# Mutating a nanobody against a GNAT family acetyltransferase

The target is a GNAT family acetyltransferase from Bacillaceae, possibly one domain of a larger protein. The site combines a helical stretch with several strands and their neighboring loops. Every structure and outcome here is computed, with effects on binding inferred from modelled complexes rather than measured.

Target sequence: MEVKSARLKLFPVTLDLAQTLMKNSLAFYYKFQLPWNKNWPHDGLRALLPMYAERLENNPEELGFGPWVIIDLEEEHVIGDIGFKGLPDEDGNIEVGYHIVASERNFGFASEAVDALCQWAFRQENVKGIEAQCDKGNIPSQKVLINNGFNHTGRSQDILVFKKDKTPKDHKQNTFHEGI

Starting nanobody (VHH): EVQLVESGGGLVQPGGSLRLSCAASGFSISDYGSSWVRQAPGKGLEWIGRISSGGSTEYNPSLKSLVTISRDNSKNTLYLQMNSLRAEDTATYYCARSYDTLRKDSLFYWWLDYWGQGTTVTVSS

Predicted complex (target, then binder):
């Protein structure tokens, strides 16, 4: 299971990969022949891996609805991670989050990864909407979400809530053909 | 600048109790989810539990009977109360910040973005 964009390759954290990262993150870099980056995986991702691995072992269908690795397609180095906070709920909603390694920020990688992964998610049968959160002071992340077609839907004090609904069509191509 | 500073670690006898503190600055703890995470010597990170922005708590089932998470919004401080401590509870204890989940069920896929430096607890007789 793999997703590509113009510059990026995304693949889900499989059970094997989660177990590799929990034991020794250097083994990941060796296995994938990638330049070592001491800043990935970050502590937040590592803290979640034991619970994610256990869930994935018991519920293999959760693959793709957890963390994904972001790789530069041409230079083949780690950009960061992106992913979902579990399977779609009863309304068909999932929640997305991402973390770009600091040295890789400000190249449009977050926006490109969000676009590619959201397109993958909406092709899944039970996904109808994608939600996200960011701080109201985090203007770059707000722009990423807005430029990806997320709409502001709510707020809790200093945190903004966004949602992208599944569109019935891609970018309006069929609605403007006259004589059909 | 977002900062989290743990304190209250130290030596405690088996069966004893200890309360850890996490002082937050640069944000209001009432606006975010907050977690306690620990790492025993030579072991991986273990999530202990969290308190939501609204004050609801959730715990790692294996630790639920031993710990209580609370906070004091007026002091912008998170607490971890630990009771009936055992040698296996020897660890460095961290607090960390996240957003609340938008889902109603208990899924552990939180993005912990800011962490403290930790405070060490040693349980030994």
């Amino acid at each position: 299971m793999e997703v590509k964009s113009a510059r990026l390759k995304l693949f889900p954290v499989t059970l094997d990969l989660a177990q590799t990262l929990m034991k020794n993150s250097l083994a990941f870099y060796y296995k994938f022949q990638l330049p070592w980056n001491k800043n990935w995986p970050h502590d937040g991702l590592r803290a979640l891996l034991p619970m994610y691995a256990e869930r994935l072992e018991n519920n293999p269908e959760e693959l793709g609805f957890g963390p994904w690795v972001i790789i530069d397609l041409e230079e083949e180095h780690v950009i960061g991670d992106i992913g979902f906070k579990g399977l779609p709920d009863e309304d068909g909603n999932i929640e997305v989050g991402y973390h770009i390694v600091a040295s890789e920020r400000n190249f449009g990688f977050a926006s490109e990864a969000v676009d590619a992964l959201c397109q993958w998610a909406f092709r899944q049968e039970n996904v109808k909407g994608i939600e996200a959160q960011c701080d109201k002071g985090n203007i770059p992340s707000q722009k990423v979400l807005i430029n990806n077609g997320f709409n502001h839907t709510g707020r809790s004090q200093d945190i903004l809530v966004f949602k992208k609904d599944k569109t019935p069509k891609d970018h309006k191509q069929n609605t403007f053909h006259e004589g059909i | 600048e977002v900062q989290l500073v743990e304190s209250g670690g130290g030596l405690v006898q088996p069966g004893g109790s200890l309360r850890l503190s996490c002082a937050a600055s640069g944000f209001s703890i009432s606006d975010y989810g907050s977690s306690w995470v620990r790492q025993a010597p030579g072991k991986g990170l273990e999530w202990i539990g969290r308190i939501s922005s609204g004050g609801s708590t959730e715990y790692n089932p294996s630790l639920k009977s031993l710990v209580t998470i609370s906070r004091d919004n007026s002091k912008n401080t998170l607490y971890l109360q630990m009771n009936s401590l055992r040698a296996e509870d020897t660890a460095t204890y961290y607090c960390a910040r996240s957003y609340d989940t938008l889902r109603k069920d208990s899924l552990f896929y939180w993005w912990l973005d800011y962490w403290g430096q930790g405070t060490t607890v040693t349980v030994s007789s």

Residues are numbered sequentially along each chain, not by an antibody scheme. In the starting model, the binder's framework residues V37, L45, W47 and W115 lie against the target's helical stretch, around A47 and M51. CDR1 meets target D135, Q157 and I159, while CDR3 spreads across the strands and reaches target R55.

Each variant is built on and compared with the current lead, initially the starting nanobody. Mutations come in pairs, so their individual roles can only be inferred.

## Variant 1: L102Y + L107I

The calculation strongly disfavors L102Y + L107I. In the current lead, binder L102 sits among target E95, E131, Q133 and V161, while binder L107 only grazes the surface. The variant cannot be placed reliably, so its contacts are unknown. Tyrosine may be too bulky for the space that L102 fills.

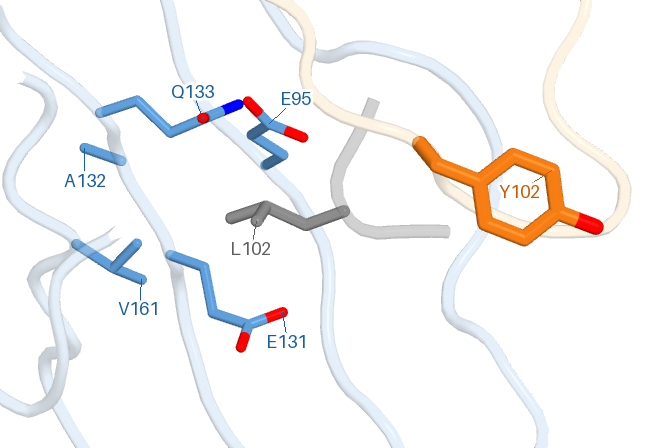
L102Y overlaid on the earlier pose near target E95, E131 and Q133, with the old side chain gray, the new one orange and target residues blue. These views use one predicted model apiece and draw its polar contacts as dashes; the description keeps to bonds found in a majority of the models.

## Variant 2: D100M + W110L

D100M + W110L is heavily disfavored. Beforehand, binder D100 hydrogen-bonds through its backbone to target Q133, and binder W110 brushes target L48. No dependable complex emerges afterward. These modest contacts do not explain so large a setback, though either side chain might help shape CDR3.

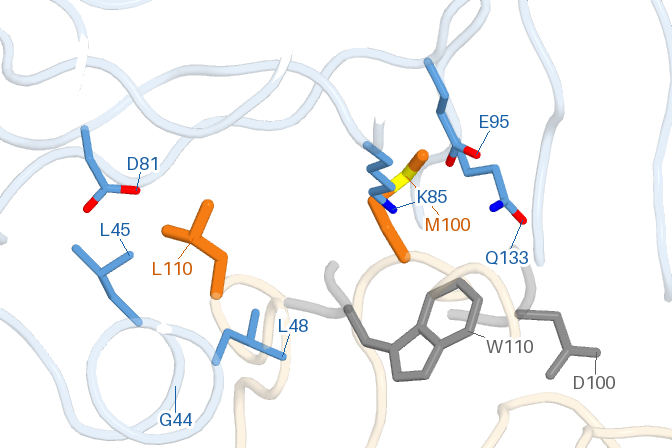
D100M and W110L overlaid on the earlier pose, with target L48, D81, K85 and Q133.

## Variant 3: Y32N + L107D

Y32N + L107D is disfavored. Binder N32 still rests against target I159 but lacks the tyrosine's hydrogen bond to target D135, probably because asparagine is shorter. Binder Y99 also loses its hold on that aspartate, and binder D107 finds no lasting partner.

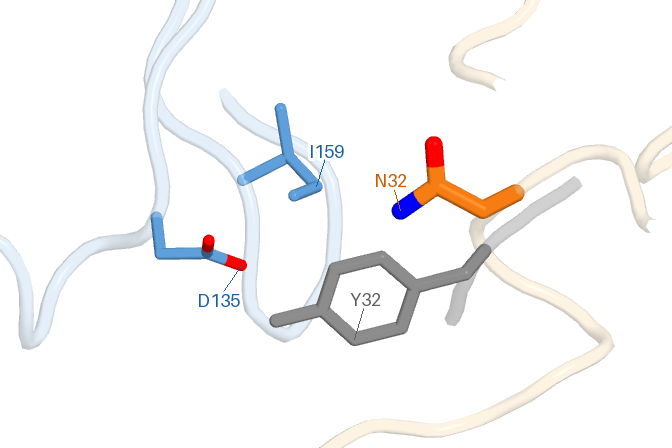
Y32N beside target D135 and I159.

## Variant 4: R97G + F108L

With R97G + F108L, the design is sharply disfavored. Glycine removes binder R97's salt bridge to target D135 and may loosen the base of CDR3. Binder F108 has no stable target contact to lose, making the arginine the likelier cause, but the new pose is too uncertain to interpret.

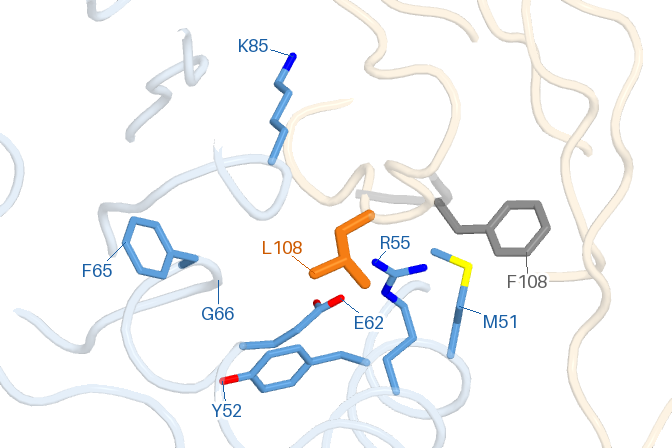
F108L with target M51, Y52, R55 and K85.

## Variant 5: Y32K + F108Y

The calculation disfavors Y32K + F108Y. Binder K32 replaces the hydrogen bond to target D135 with a salt bridge, and binder Y108 gains packing against target L48, R55 and K85. These apparent gains leave the result unexplained: added contacts need not make a better design.

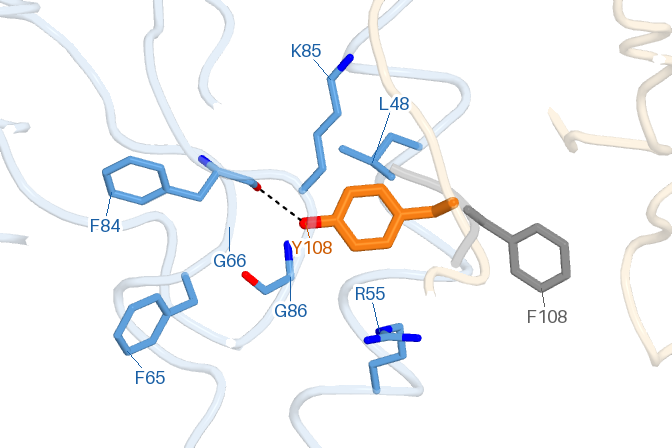
F108Y near target L48, R55 and K85.

## Variant 6: Y32R + S34M

Y32R + S34M is favored and becomes the current lead. Binder R32 turns the hydrogen bond with target D135 into a salt bridge and stays against target I159. Binder position 34 makes no consistent contact before or after, while binder R103 gains contacts with target K85, G86 and I94.

Lysine also formed this bridge, so charge alone seems insufficient. Arginine's broad guanidinium group may fit better, or the accompanying mutations may make the difference.

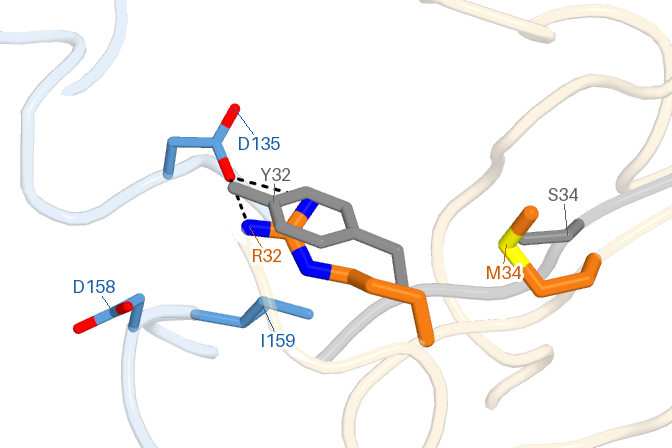
Y32R and S34M with target D135, D158 and I159.

## Variant 7: R32V + R103H

R32V + R103H is strongly disfavored. Binder V32 retains target I159 but cannot pair with target D135. At binder position 103, histidine trades hydrogen bonds to the backbone of target K85 and L87 for others to D89 and E131. Removing long, positive side chains near acidic residues plausibly accounts for the decline.

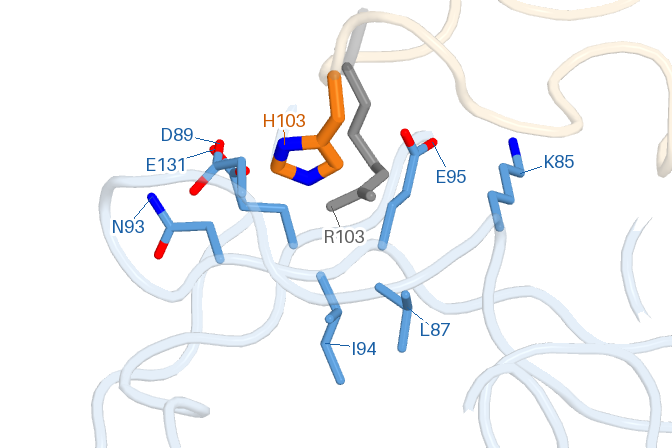
R103H among target K85, L87, D89 and E131.

## Variant 8: D31S + F108P

The calculation favors D31S + F108P, and both mutations are carried forward. Where binder F108 only skimmed target K85, proline settles against the hydrophobic target residues L48 and M51 and may stiffen the loop. Binder S31 keeps the contact with target Q157 while removing a negative charge that lay near target D158 in the starting model.

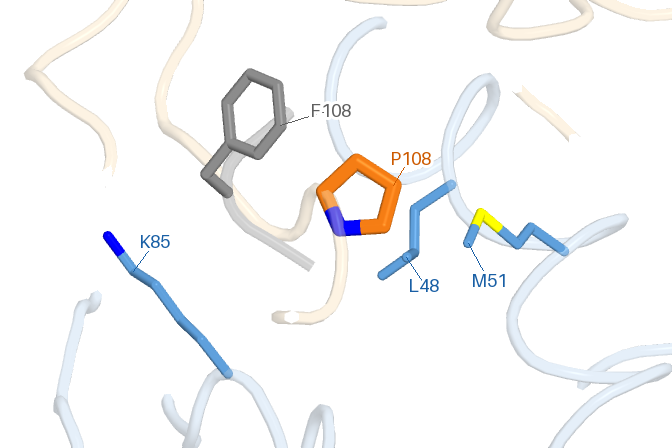
F108P with target L48, M51 and K85.

## Variant 9: D100S + L107S

D100S + L107S is disfavored by a wide margin. In the current lead, binder L107 now lies against target L48, Y52, R55, K85 and G86, and binder D100 keeps its backbone bond to target Q133. The variant yields no trustworthy pose. A small, polar serine probably cannot replace the leucine's packing, although losing the aspartate may matter too.

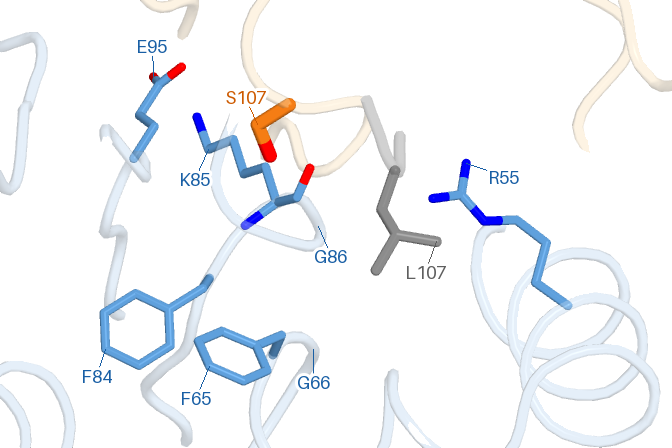
L107S overlaid on the earlier pose near target R55, K85 and G86.

## Variant 10: D105E + W110R

The calculation heavily disfavors D105E + W110R. Binder position 105 loses its backbone hydrogen bond to target R55, leaving a glancing contact. Binder W110 had leaned on target K85, whereas R110 has no steady partner, perhaps because a positive charge is unwelcome beside lysine.

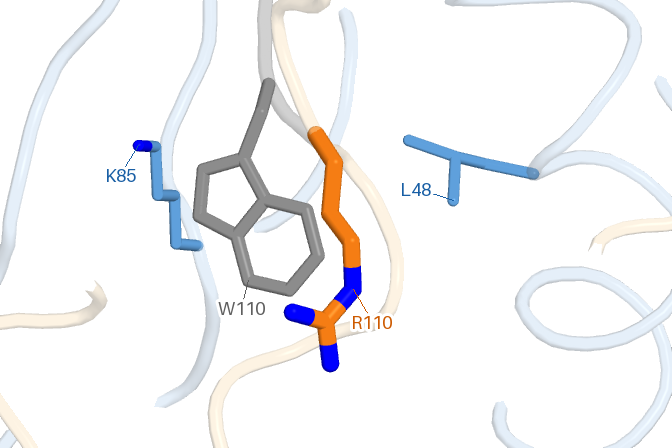
W110R with target L48 and K85.

## Variant 11: R103N + D105I

R103N + D105I comes out disfavored. Binder R103 forms salt bridges with target D89 and E131, but the shorter, neutral asparagine merely touches D89. Binder I105 also lacks the backbone bond to target R55. Either loss could lower the predicted affinity.

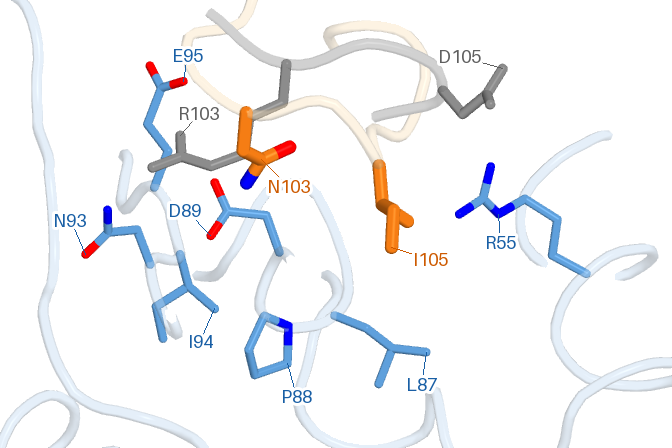
R103N and D105I with target R55, D89 and I94.

## Variant 12: Y99R + Y109P

Y99R + Y109P is favored, giving a new current lead. Binder position 99 leaves target Q133, C134, D135 and I159 to hydrogen-bond with target H99 and the backbone of target Y98. Binder P109 gives up the tyrosine's contacts, including target L48, P67 and D81.

Other binder residues appear to compensate. W110 now occupies much of the vacated surface, D100 forms a salt bridge with target K85, and S30 hydrogen-bonds to target Q157. The benefit may therefore come from a rearranged interface.

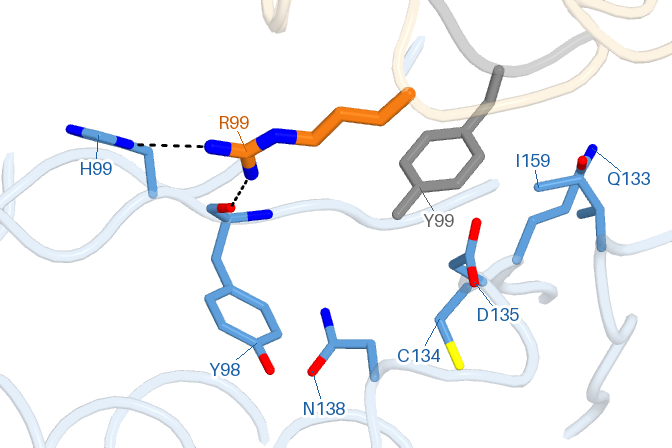
Y99R with target Y98, H99, Q133 and D135.

## Variant 13: D105Q + W110K

D105Q + W110K is sharply disfavored. Binder D105 hardly meets the target in the current lead, but W110 nestles against target G44, L45, L48, G66 and P67 and hydrogen-bonds to D81. The variant has no reliable placement, plausibly because flexible, charged lysine cannot cover this largely nonpolar patch as an indole ring does.

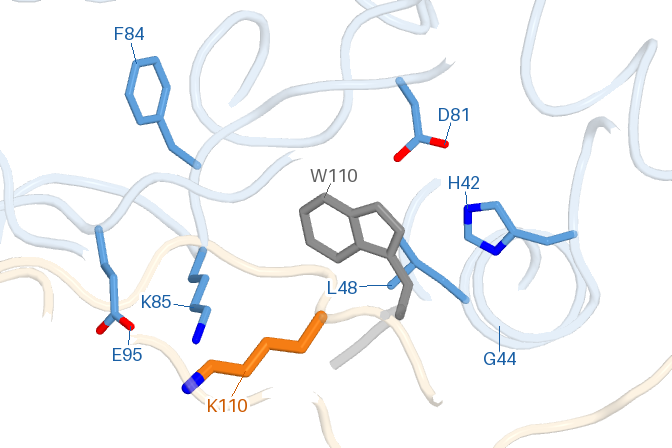
W110K overlaid on the earlier pose near target G44, L48 and D81.

## Variant 14: T101P + D105N

The calculation disfavors T101P + D105N. Binder T101 hydrogen-bonds to target Q133 through backbone and side chain. Proline, lacking both an amide hydrogen and a hydroxyl, keeps only faint contact. Binder N105 gains a backbone bond to target R55, but binder S30 and S31 let go of target Q157, and the losses seem to dominate.

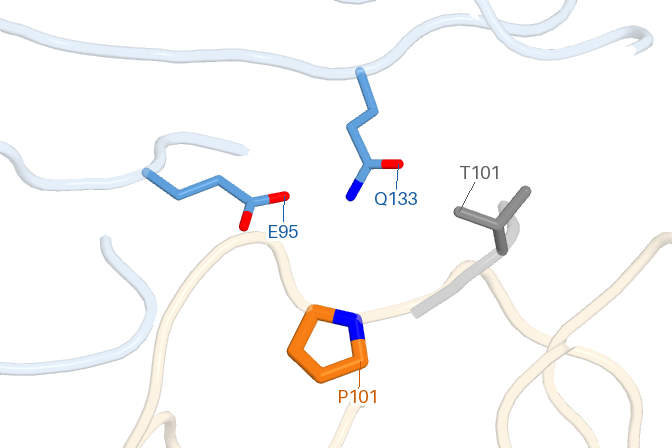
T101P near target E95 and Q133, with the old binder overlaid on the new pose.

## Variant 15: D100S + W110R

With D100S + W110R, the design is strongly disfavored. The mutations remove binder D100's salt bridge to target K85 and the ring that lies against target L48 and P67. No convincing complex is predicted. Arginine could in principle pair with target D81, but probably replaces tryptophan's packing poorly.

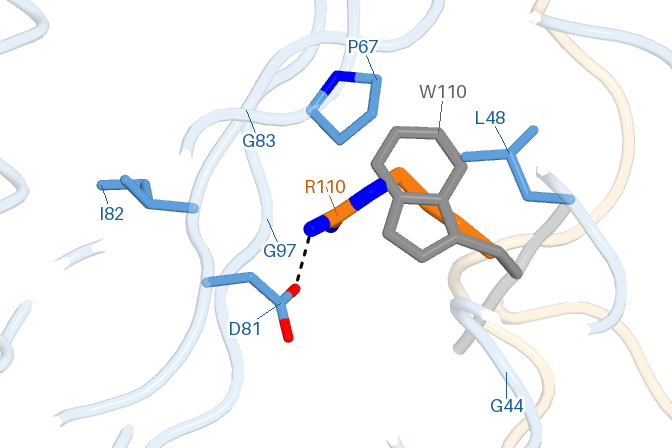
W110R with target G44, L48, P67 and D81.

## Variant 16: S31D + R32Y

S31D + R32Y, which restores the starting residues at these positions, is disfavored. Binder Y32 stays against target I159 but loses arginine's salt bridges to target D135 and D158, while binder D31 puts a like charge near D158. This acidic patch appears to prefer a more positive CDR1.

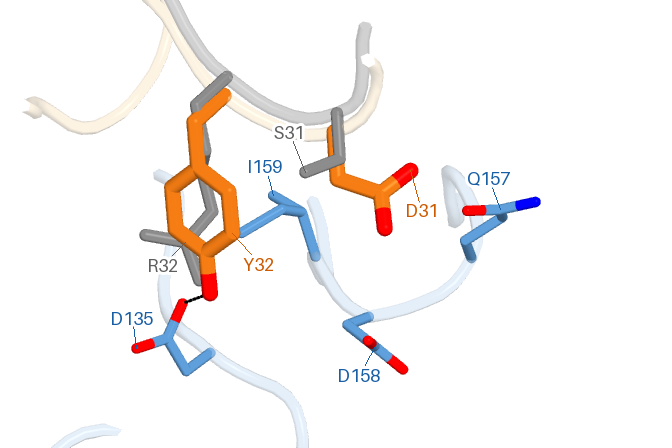
S31D and R32Y beside target D135, Q157, D158 and I159.

## Variant 17: L107K + W111Y

The calculation strongly disfavors L107K + W111Y. Binder L107 lies against target R55 and K85, where lysine would risk repulsion. Binder W111 covers target I82, G83, K85, G97 and Y98 and hydrogen-bonds to D81, an arrangement the smaller tyrosine may not reproduce. The variant's pose is too uncertain to test either idea.

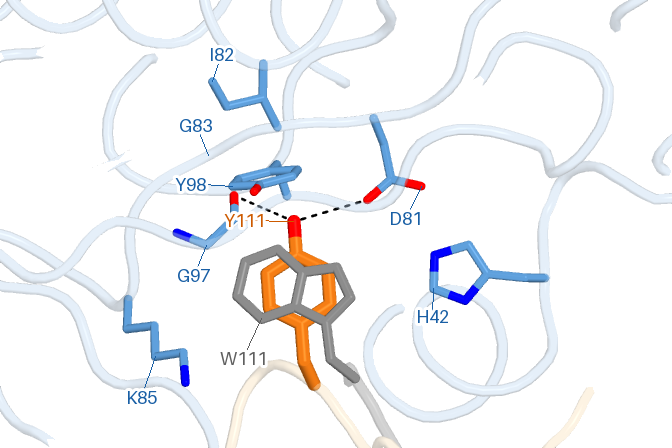
W111Y with target D81, G83, G97 and Y98.

## The resulting design: D31S + Y32R + S34M + Y99R + F108P + Y109P

Variant 12 is the best design overall. The calculation strongly favors it over the starting nanobody and predicts its interface with confidence.

Final sequence: EVQLVESGGGLVQPGGSLRLSCAASGFSISSRGMSWVRQAPGKGLEWIGRISSGGSTEYNPSLKSLVTISRDNSKNTLYLQMNSLRAEDTATYYCARSRDTLRKDSLPPWWLDYWGQGTTVTVSS

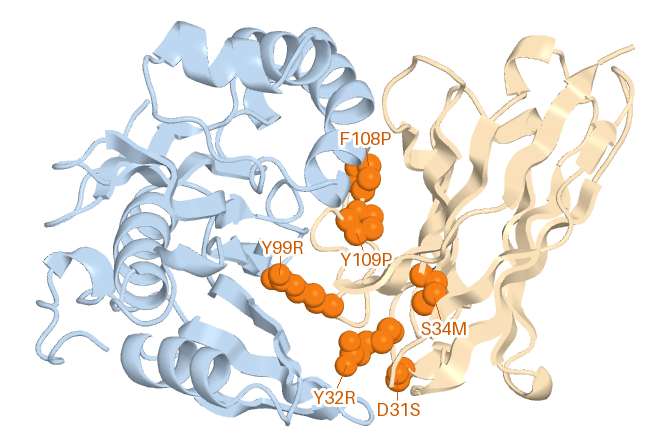
The whole final complex, with the target pale blue, the binder pale orange and side chains that differ from the start as orange spheres.

## What this target wants from a binder

The predictions favor large aromatic side chains at the center of the interface. Binder W110 and W111 cover a glycine-rich, largely nonpolar surface while hydrogen-bonding to target D81. Beside them, binder L107 supplies uncharged packing against target R55 and K85, and binder P108 joins the hydrophobic framework along the target's helical stretch. Binder position 109 needs no direct contact in this arrangement.

Around that center, the models favor complementary charges: binder R32 facing target D135 and D158, binder R103 facing target E95 and E131, and binder D100 facing target K85. Polar side chains complete the rim, with binder S30 and S31 at target Q157, binder T101 at target Q133, and binder R99 at target Y98 and H99.

The predictions argue against an acidic residue at binder position 31, shorter replacements for R32 or R103, and small polar or charged residues at 107. Every variant replacing binder R97, D100, L102, W110 or W111 is strongly disfavored, so these are best retained, although each was changed only alongside another mutation.